# Shaping a minibinder against a Streptomyces DUF3168 protein

The target is a DUF3168 domain-containing protein from Streptomyces, possibly just one domain of it. The site combines strands with neighbouring helical and loop residues.

Target sequence: MSRITDAMEHLADRIRAGVDRPVTTDPRNVVAPCVLVPPPMLTPGGVACGGHKYRWRILVVGTPGARAELDPLGRLLDDVLEVLEDEGPGWTLAELVAFEPYDAGATEPSMAYQVEIEEYAP

Starting binder sequence: SEDEQYWMRKLIELLQYLREVVDGGMEPEEAIEALESIIDSLEELMEEMPDDEILQDLLEQTIEHVEFRIEEFEEERRRRERQ

Structure prediction before any mutation:
């Protein structure tokens, strides 16, 4: 449909092939642990190739709760980073953040890793 | 356990505040003070938490992230002073 929606699903599909947890582009469908692929930021590519520079901030979302949930989060992060390293386009930063669920009244906040990715695409 | 839930909740609250400071449009001087307070809270949390290598490493990494943000705001402050 749109260029951005297509790019989101393409990145989600790539990650989905390398992890055994859900990958979603819709924050309403987050069931932790999972990966959320939000819309990217776009800037002009600027070079002779044309196209755009996409900056992604994907979220590797952990389960709310006790200390024991950190290990599954770390393992999922490792799997995601491996996909990005092996299949492209790599990653530039992974940062621990708080994740606010779409329905904050029903679901408690959790920890997540925000993984920054830069890639060029038409 | 209840104790583990308490420590994890405290960490998440600090991460929520960190995001608010970084994203919230504070003046650099104000943001730096808040970030320094977050470091103090993280260090206090490290002292109160169980002796758990993985959790301690995570808190240390978080402190390093906050220090990186402080440097970003210090650079912004210096930029504004030159204008």
């Amino acid at each position: 449909m749109s260029r951005i929606t297509d790019a989101m699903e393409h990145l989600a599909d790539r990650i989905r092939a390398g992890v055994d947890r859900p990958v979603t582009t819709d924050p309403r469908n987050v069931v932790a642990p999972c990966v959320l692929v939000p819309p990217p930021m776009l800037t002009p590519g600027g070079v002779a190739c044309g196209g755009h520079k996409y900056r992604w901030r994907i979220l590797v979302v952990g389960t709310p709760g006790a200390r024991a949930e950190l290990d599954p989060l770390g393992r999922l992060l490792d799997d995601v980073l491996e996909v990005l390293e092996d299949e492209g386009p790599g990653w530039t930063l992974a940062e621990l953040v708080a994740f606010e669920p779409y329905d904050a009244g029903a679901t408690e906040p959790s920890m997540a890793y925000q993984v920054e990715i830069e890639e060029y695409a038409p | 356990s209840e104790d583990e839930q308490y420590w994890m909740r405290k960490l998440i609250e600090l991460l929520q505040y960190l995001r608010e400071v970084v994203d919230g449009g504070m003046e650099p001087e104000e943001a730096i003070e808040a970030l320094e307070s977050i470091i103090d809270s993280l260090e206090e949390l490290m002292e109160e938490m169980p002796d758990d290598e993985i959790l301690q490493d995570l808190l240390e990494q978080t402190i390093e992230h906050v220090e990186f943000r402080i440097e970003e705001f210090e650079e912004e402050r210096r930029r504004r002073e030159r204008q």

The 83-residue binder meets the site mainly through helices 1 and 3, facing target residues that include R67, L70, E95, L96 and M111. All structures and outcomes here are computed by a model, plausible but unconfirmed by experiment.

## 1. I54→Q

Q: What does I54→Q do in binder helix 3?

A: It is predicted to weaken binding. Isoleucine rests against target R67, whereas the glutamine mutant cannot be placed reliably on the target, so its contacts are unknown. The starting design remains the running best.

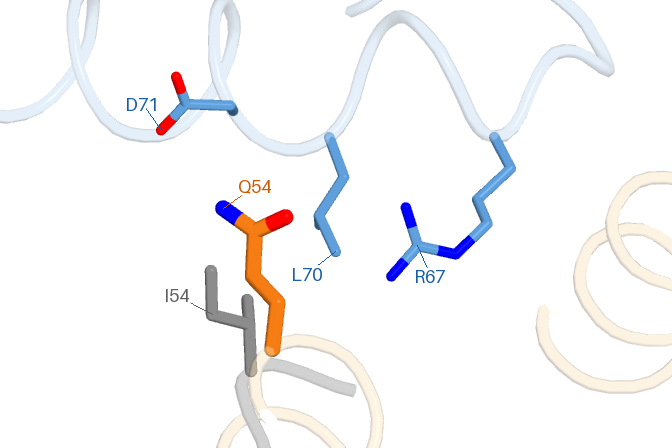
I54→Q near target R67, L70 and D71, with the old side chain gray, the new one orange and target residues blue. Here and below, any dashes link polar atoms that lie close in one sampled model; the description keeps to bonds found in a majority of the models.

## 2. Q61→D

Q: How does Q61→D, further along helix 3, fare?

A: It scores above the starting design and becomes the running best. Neither side chain holds a steady contact with the target, so the contacts leave this gain unexplained.

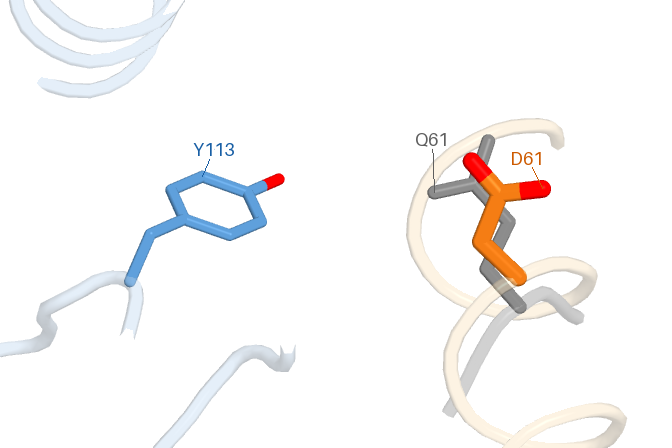
Q61→D beside target Y113.

## 3. I54→E

Q: What happens with an acid in helix 3, I54→E?

A: Predicted binding is weaker, and I54 stays. Isoleucine here only grazes target R67 and D71. Glutamate lies against R67 and forms a salt bridge with it, but also brings negative charge close to D71. That repulsion may outweigh the attraction.

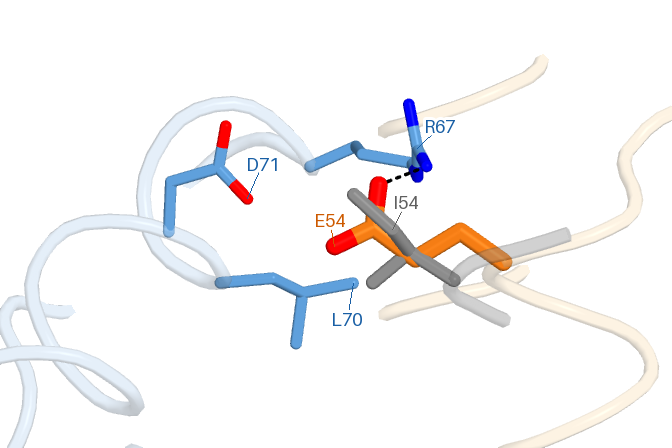
I54→E with target R67, L70 and D71.

## 4. I12→A

Q: How does the model respond to I12→A in helix 1?

A: The mutant is far less likely to bind, by the model, and is dropped. Isoleucine sits against target S110 and M111; with alanine, no dependable binding arrangement emerges. A lone methyl group is probably too small to cover this patch.

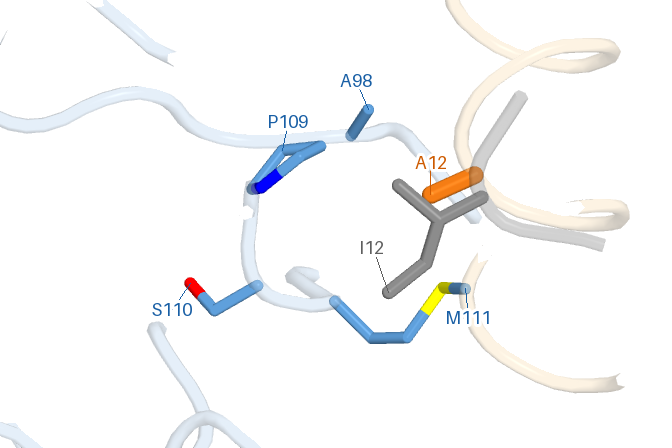
I12→A facing target A98, P109, S110 and M111.

## 5. L18→K

Q: What follows from putting a charge into helix 1 with L18→K?

A: Predicted binding is stronger, and K18 joins the running best. Leucine has no lasting target contact. Lysine forms a salt bridge with target E95 and a hydrogen bond to the backbone of L96, while binder R69 gains a salt bridge with target E116. A long, positive side chain appears well suited to this acidic stretch of strand.

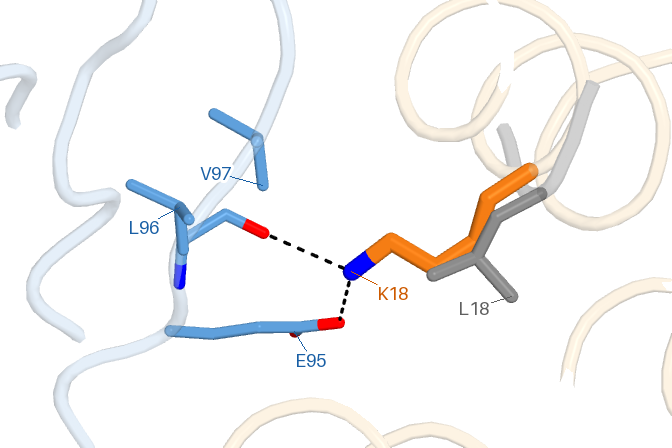
L18→K alongside target E95, L96 and V97.

## 6. M8→F

Q: What does an aromatic ring, M8→F, do early in helix 1?

A: This substitution is predicted to strengthen binding and is carried forward. Methionine touches target A66 and R67; phenylalanine reaches M111 as well. Binder L55 settles against R67, although binder L11 and L15 lose their packing with M111. The flat, rigid ring may fill the space between these target residues better.

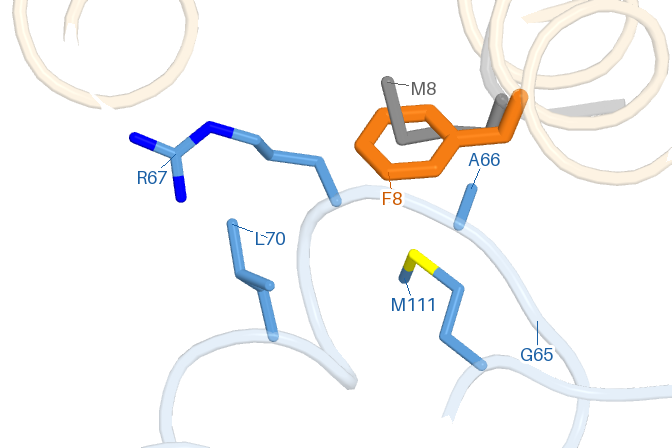
M8→F among target G65, A66, R67, L70 and M111.

## 7. L11→Y

Q: And a ring one turn along helix 1, L11→Y?

A: It scores far below the running best, so L11 stays. Leucine merely brushes target M111, while tyrosine presses against both L96 and M111. Binder Q16 gains contact with target P109, but binder I12 loses target S110, and binder R69 approaches the like-charged target R57. The bulky ring may push the binder out of register.

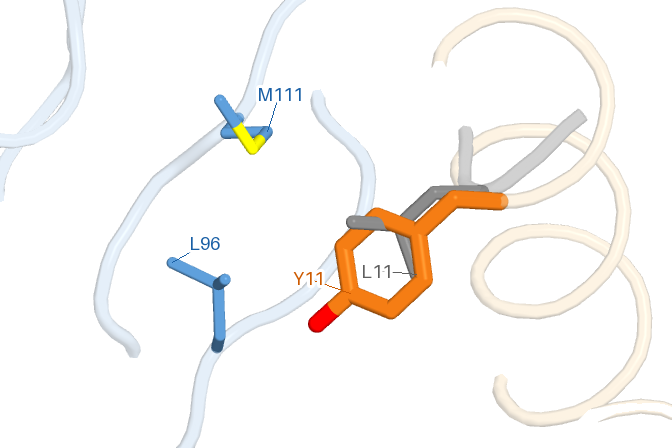
L11→Y next to target L96 and M111.

## 8. S41→G

Q: What comes of S41→G in helix 2?

A: The mutant scores about level with the running best and is not kept. Neither residue engages the target. Binder H65 loses a hydrogen bond to the backbone of target A94, at no evident cost.

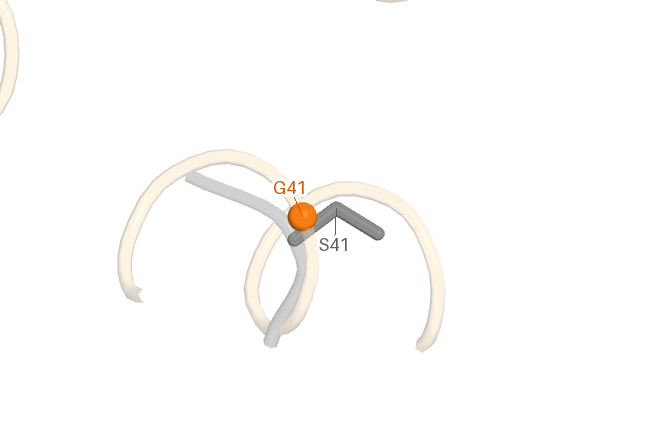
S41→G, with no target residue near enough to draw.

## 9. D52→E

Q: What is the effect of lengthening an acid with D52→E, in the loop before helix 3?

A: The model finds this mutant less likely to bind, and D52 stays. Both acids form a salt bridge with target R67, but with glutamate, binder I54 no longer rests against that arginine. The extra methylene may preserve the charge pair while disturbing the fit around it.

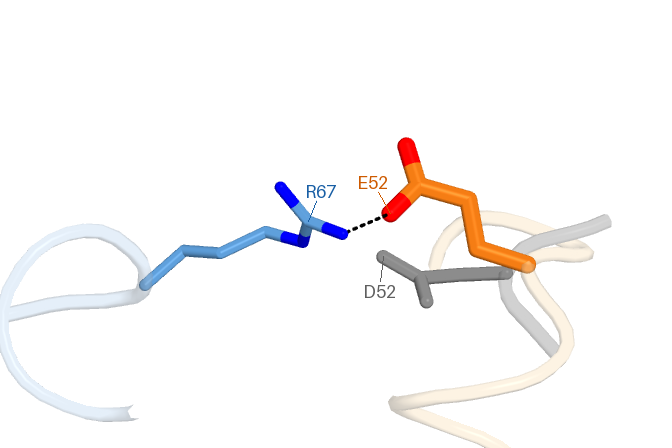
D52→E with target R67.

## 10. R19→K

Q: How does exchanging one base for another, R19→K, play out in helix 1?

A: Predicted binding is essentially unchanged, and the running best stands. Arginine hydrogen-bonds to the backbone of target A98, which lysine only skims, and binder R69 moves near the like-charged target R57. The hydrogen bond seems dispensable.

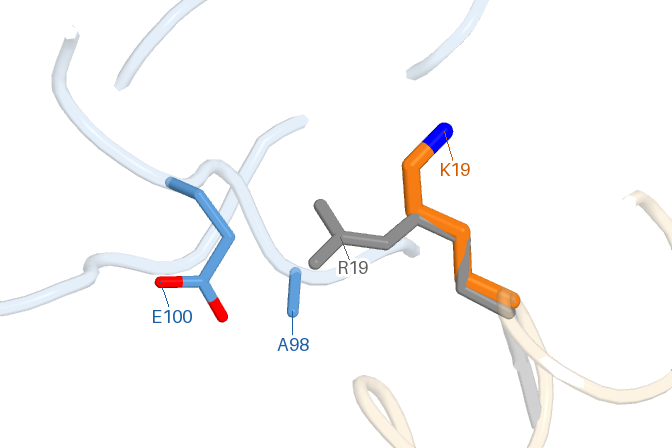
R19→K near target A98 and E100.

## 11. Q5→L, D52→N and F68→Y

Q: What happens when Q5→L in helix 1, D52→N in the loop and F68→Y in helix 3 come together?

A: Predicted binding is much weaker, and none is kept. L5 sits against target A66, which glutamine hardly reaches. However, neutral N52 gives up the salt bridge with target R67, and Y68 loses phenylalanine's contact with target L93. Binder F8, I54 and L55 all lose their hold on R67, though I54 picks up target L70. The loosening around R67 is a plausible cause, but no single substitution can be blamed.

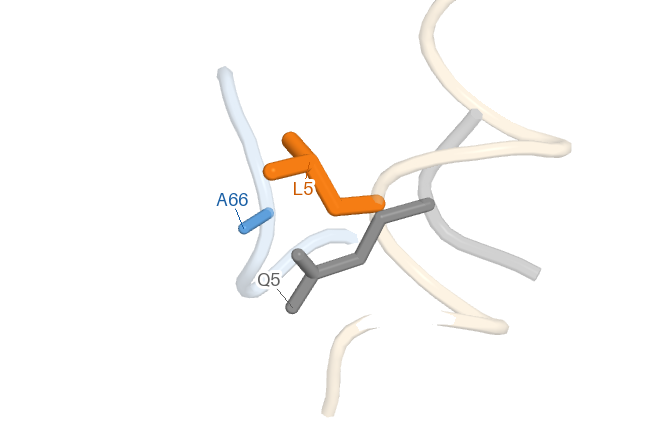
Q5→L, one of this mutant's substitutions, beside target A66.

## 12. L58→F

Q: How does L58→F in helix 3 compare?

A: It is predicted to weaken binding sharply, so L58 remains. Leucine lies against target L70 and L96. Phenylalanine keeps L70 but trades L96 for Y113, while binder L15 regains target M111. The ring probably fits poorly where leucine spans the target's helix and strand.

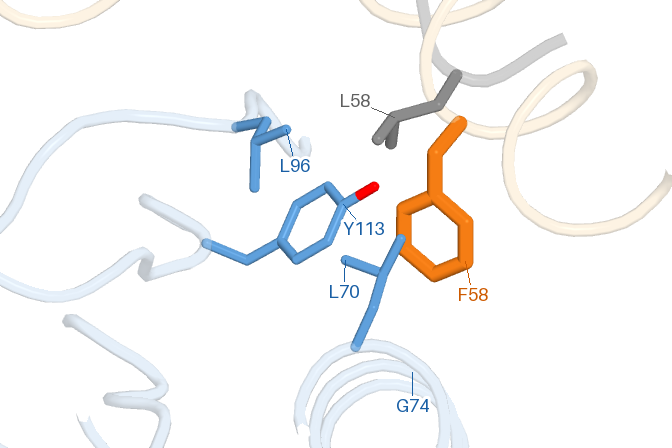
L58→F among target L70, G74, L96 and Y113.

## 13. R19→Q, I54→Q and H65→N

Q: What do R19→Q in helix 1 and I54→Q and H65→N in helix 3 do together?

A: This mutant is more likely to bind, by the model, and all three enter the running best. Q19 rests on target V97 in place of arginine's hydrogen bond to the A98 backbone. Q54 keeps isoleucine's contact with target R67 and adds hydrogen bonds to R67 and D71. N65 stays against target E95 but lacks histidine's bond to the A94 backbone.

A neutral amide can bond to both a base and an acid without glutamate's repulsion. Yet I54→Q alone scores below the starting design, so any benefit appears to depend on the surrounding sequence, and the credit here belongs to the combination.

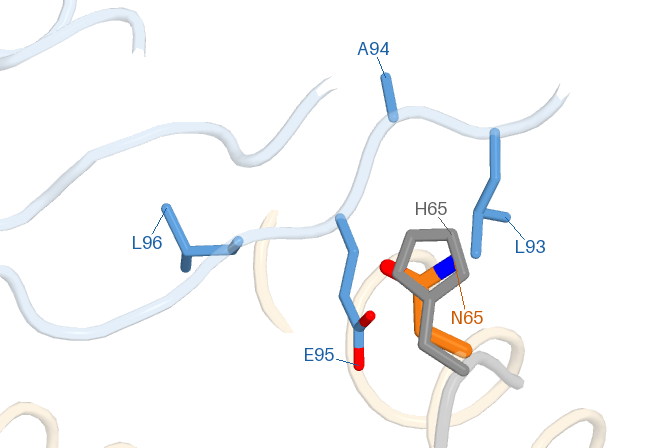
H65→N, one of this mutant's substitutions, with target L93, A94, E95 and L96.

## 14. I12→M, M26→L and E72→R

Q: What about I12→M in helix 1, with M26→L in a loop and E72→R in helix 3?

A: The trio scores below the running best and is set aside. M12 keeps isoleucine's contacts with target S110 and M111 and extends to A98 and P109. Positions 26 and 72 have no steady target contact before or after. The contacts do not account for the decline, and the substitutions' effects cannot be separated.

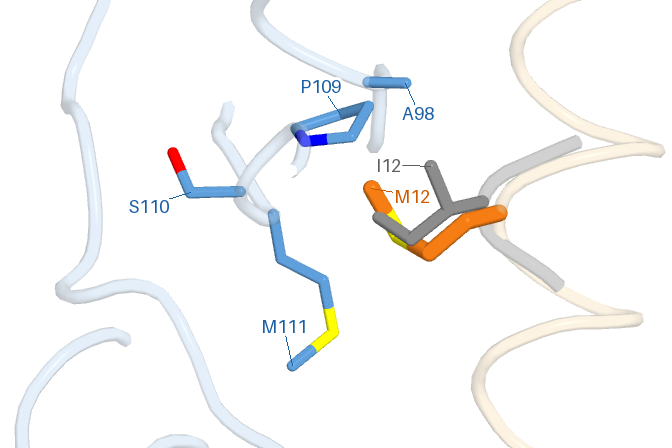
I12→M, one of this mutant's substitutions, facing target A98, P109, S110 and M111.

## 15. E29→D

Q: What does shortening an acid in helix 2, E29→D, do?

A: Predicted binding hardly moves, and E29 is retained. Neither acid makes a lasting contact with the target, which fits the flat result.

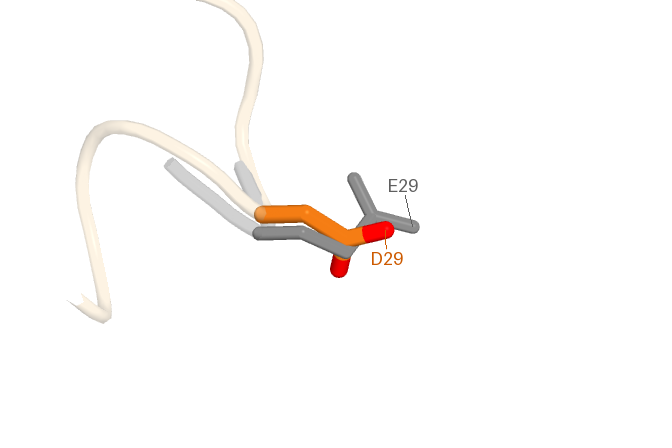
E29→D, with no target residue within drawing range.

## 16. R69→H

Q: How does R69→H in helix 3 turn out?

A: It is about as likely to bind, by the model, and the running best keeps R69. Arginine forms salt bridges with target E95 and E116; histidine lies against E95 and hydrogen-bonds to it. That closer-range polar contact may compensate for the lost charge pairs.

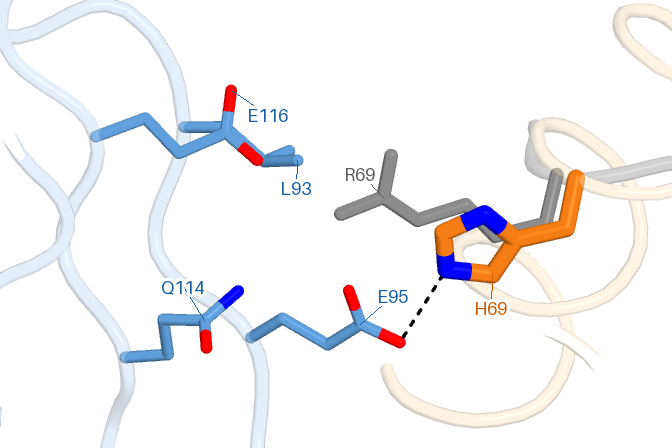
R69→H near target L93, E95, Q114 and E116.

## 17. F8→I

Q: What results from a branched side chain in helix 1, F8→I?

A: Predicted binding is weaker, so F8 stays. In the running best, phenylalanine touches target A66, R67, L70 and M111; isoleucine keeps only R67 and M111. Binder L11 and Q19 gain contact with target M111 and A98, respectively, but this apparently cannot make up for isoleucine's shorter reach.

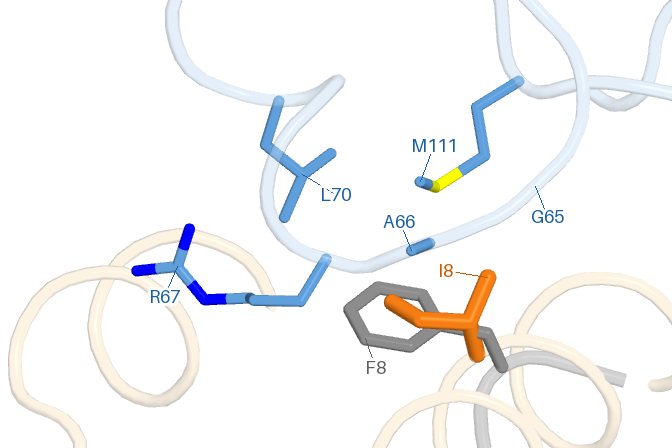
F8→I among target G65, A66, R67, L70 and M111.

## 18. F8→W

Q: And a larger ring at the same position, F8→W?

A: It scores far below the running best and is discarded. Tryptophan keeps all of phenylalanine's partners and adds target G65, while binder L11 gains target M111. The contacts alone do not explain the drop, though the double ring may be too bulky to sit comfortably.

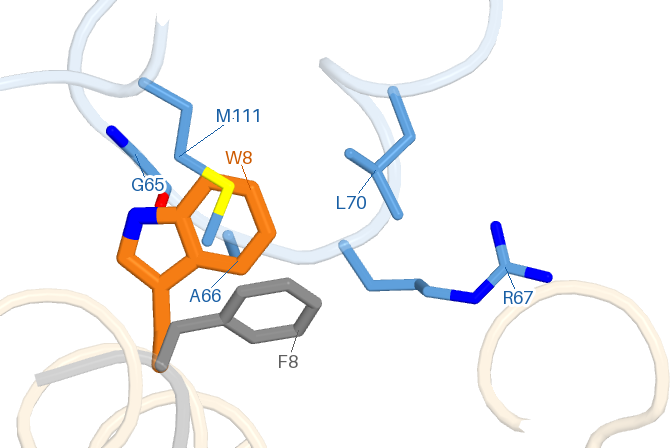
F8→W among target G65, A66, R67, L70 and M111.

## What this target wants from a binder

The best design overall is mutant 13, which carries M8→F, L18→K, R19→Q, I54→Q, Q61→D and H65→N. Its predicted binding is far stronger than the starting design's, and its modelled interface is confident.

Final binder sequence: SEDEQYWFRKLIELLQYKQEVVDGGMEPEEAIEALESIIDSLEELMEEMPDDEQLQDLLEDTIENVEFRIEEFEEERRRRERQ

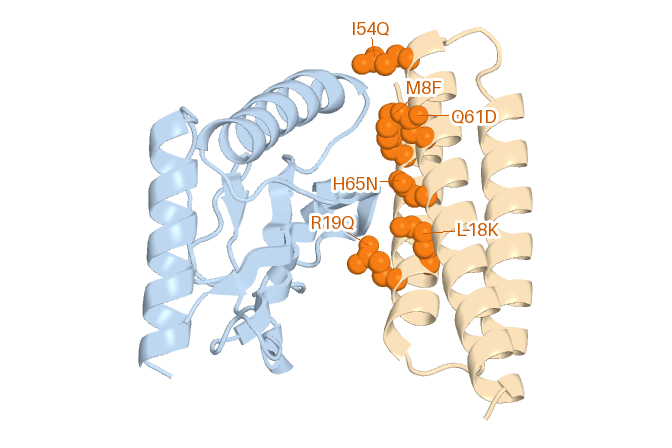
The final complex, with the target pale blue, the binder pale orange and side chains that differ from the start as orange spheres.

The predictions favor a hydrophobic centre of closely matched sizes. Binder F8 covers target A66, R67, L70 and M111, and outscores methionine, isoleucine and tryptophan. Binder I12 sits on target S110 and M111, L15 on target L96, V97 and A98, and L58 on target L70 and L96.

Around this centre, they favor complementary polar groups. Target R67 takes a short acid at binder position 52, with binder L55 alongside and, in the final combination, Q54 linking it to target D71. Target E95 suits lysine at binder position 18 and either arginine or histidine at 69. Binder Q16 and D23 also pair with target E100 and R57, and binder F68 rests on target L93, though none is tested alone. Aspartate at binder position 61 is favored for no visible reason.

The predictions argue against alanine at binder position 12, tyrosine at 11, phenylalanine at 58, and glutamate at 52 or 54. Extra contacts do not by themselves strengthen predicted binding: size and charge must suit the surrounding target residues.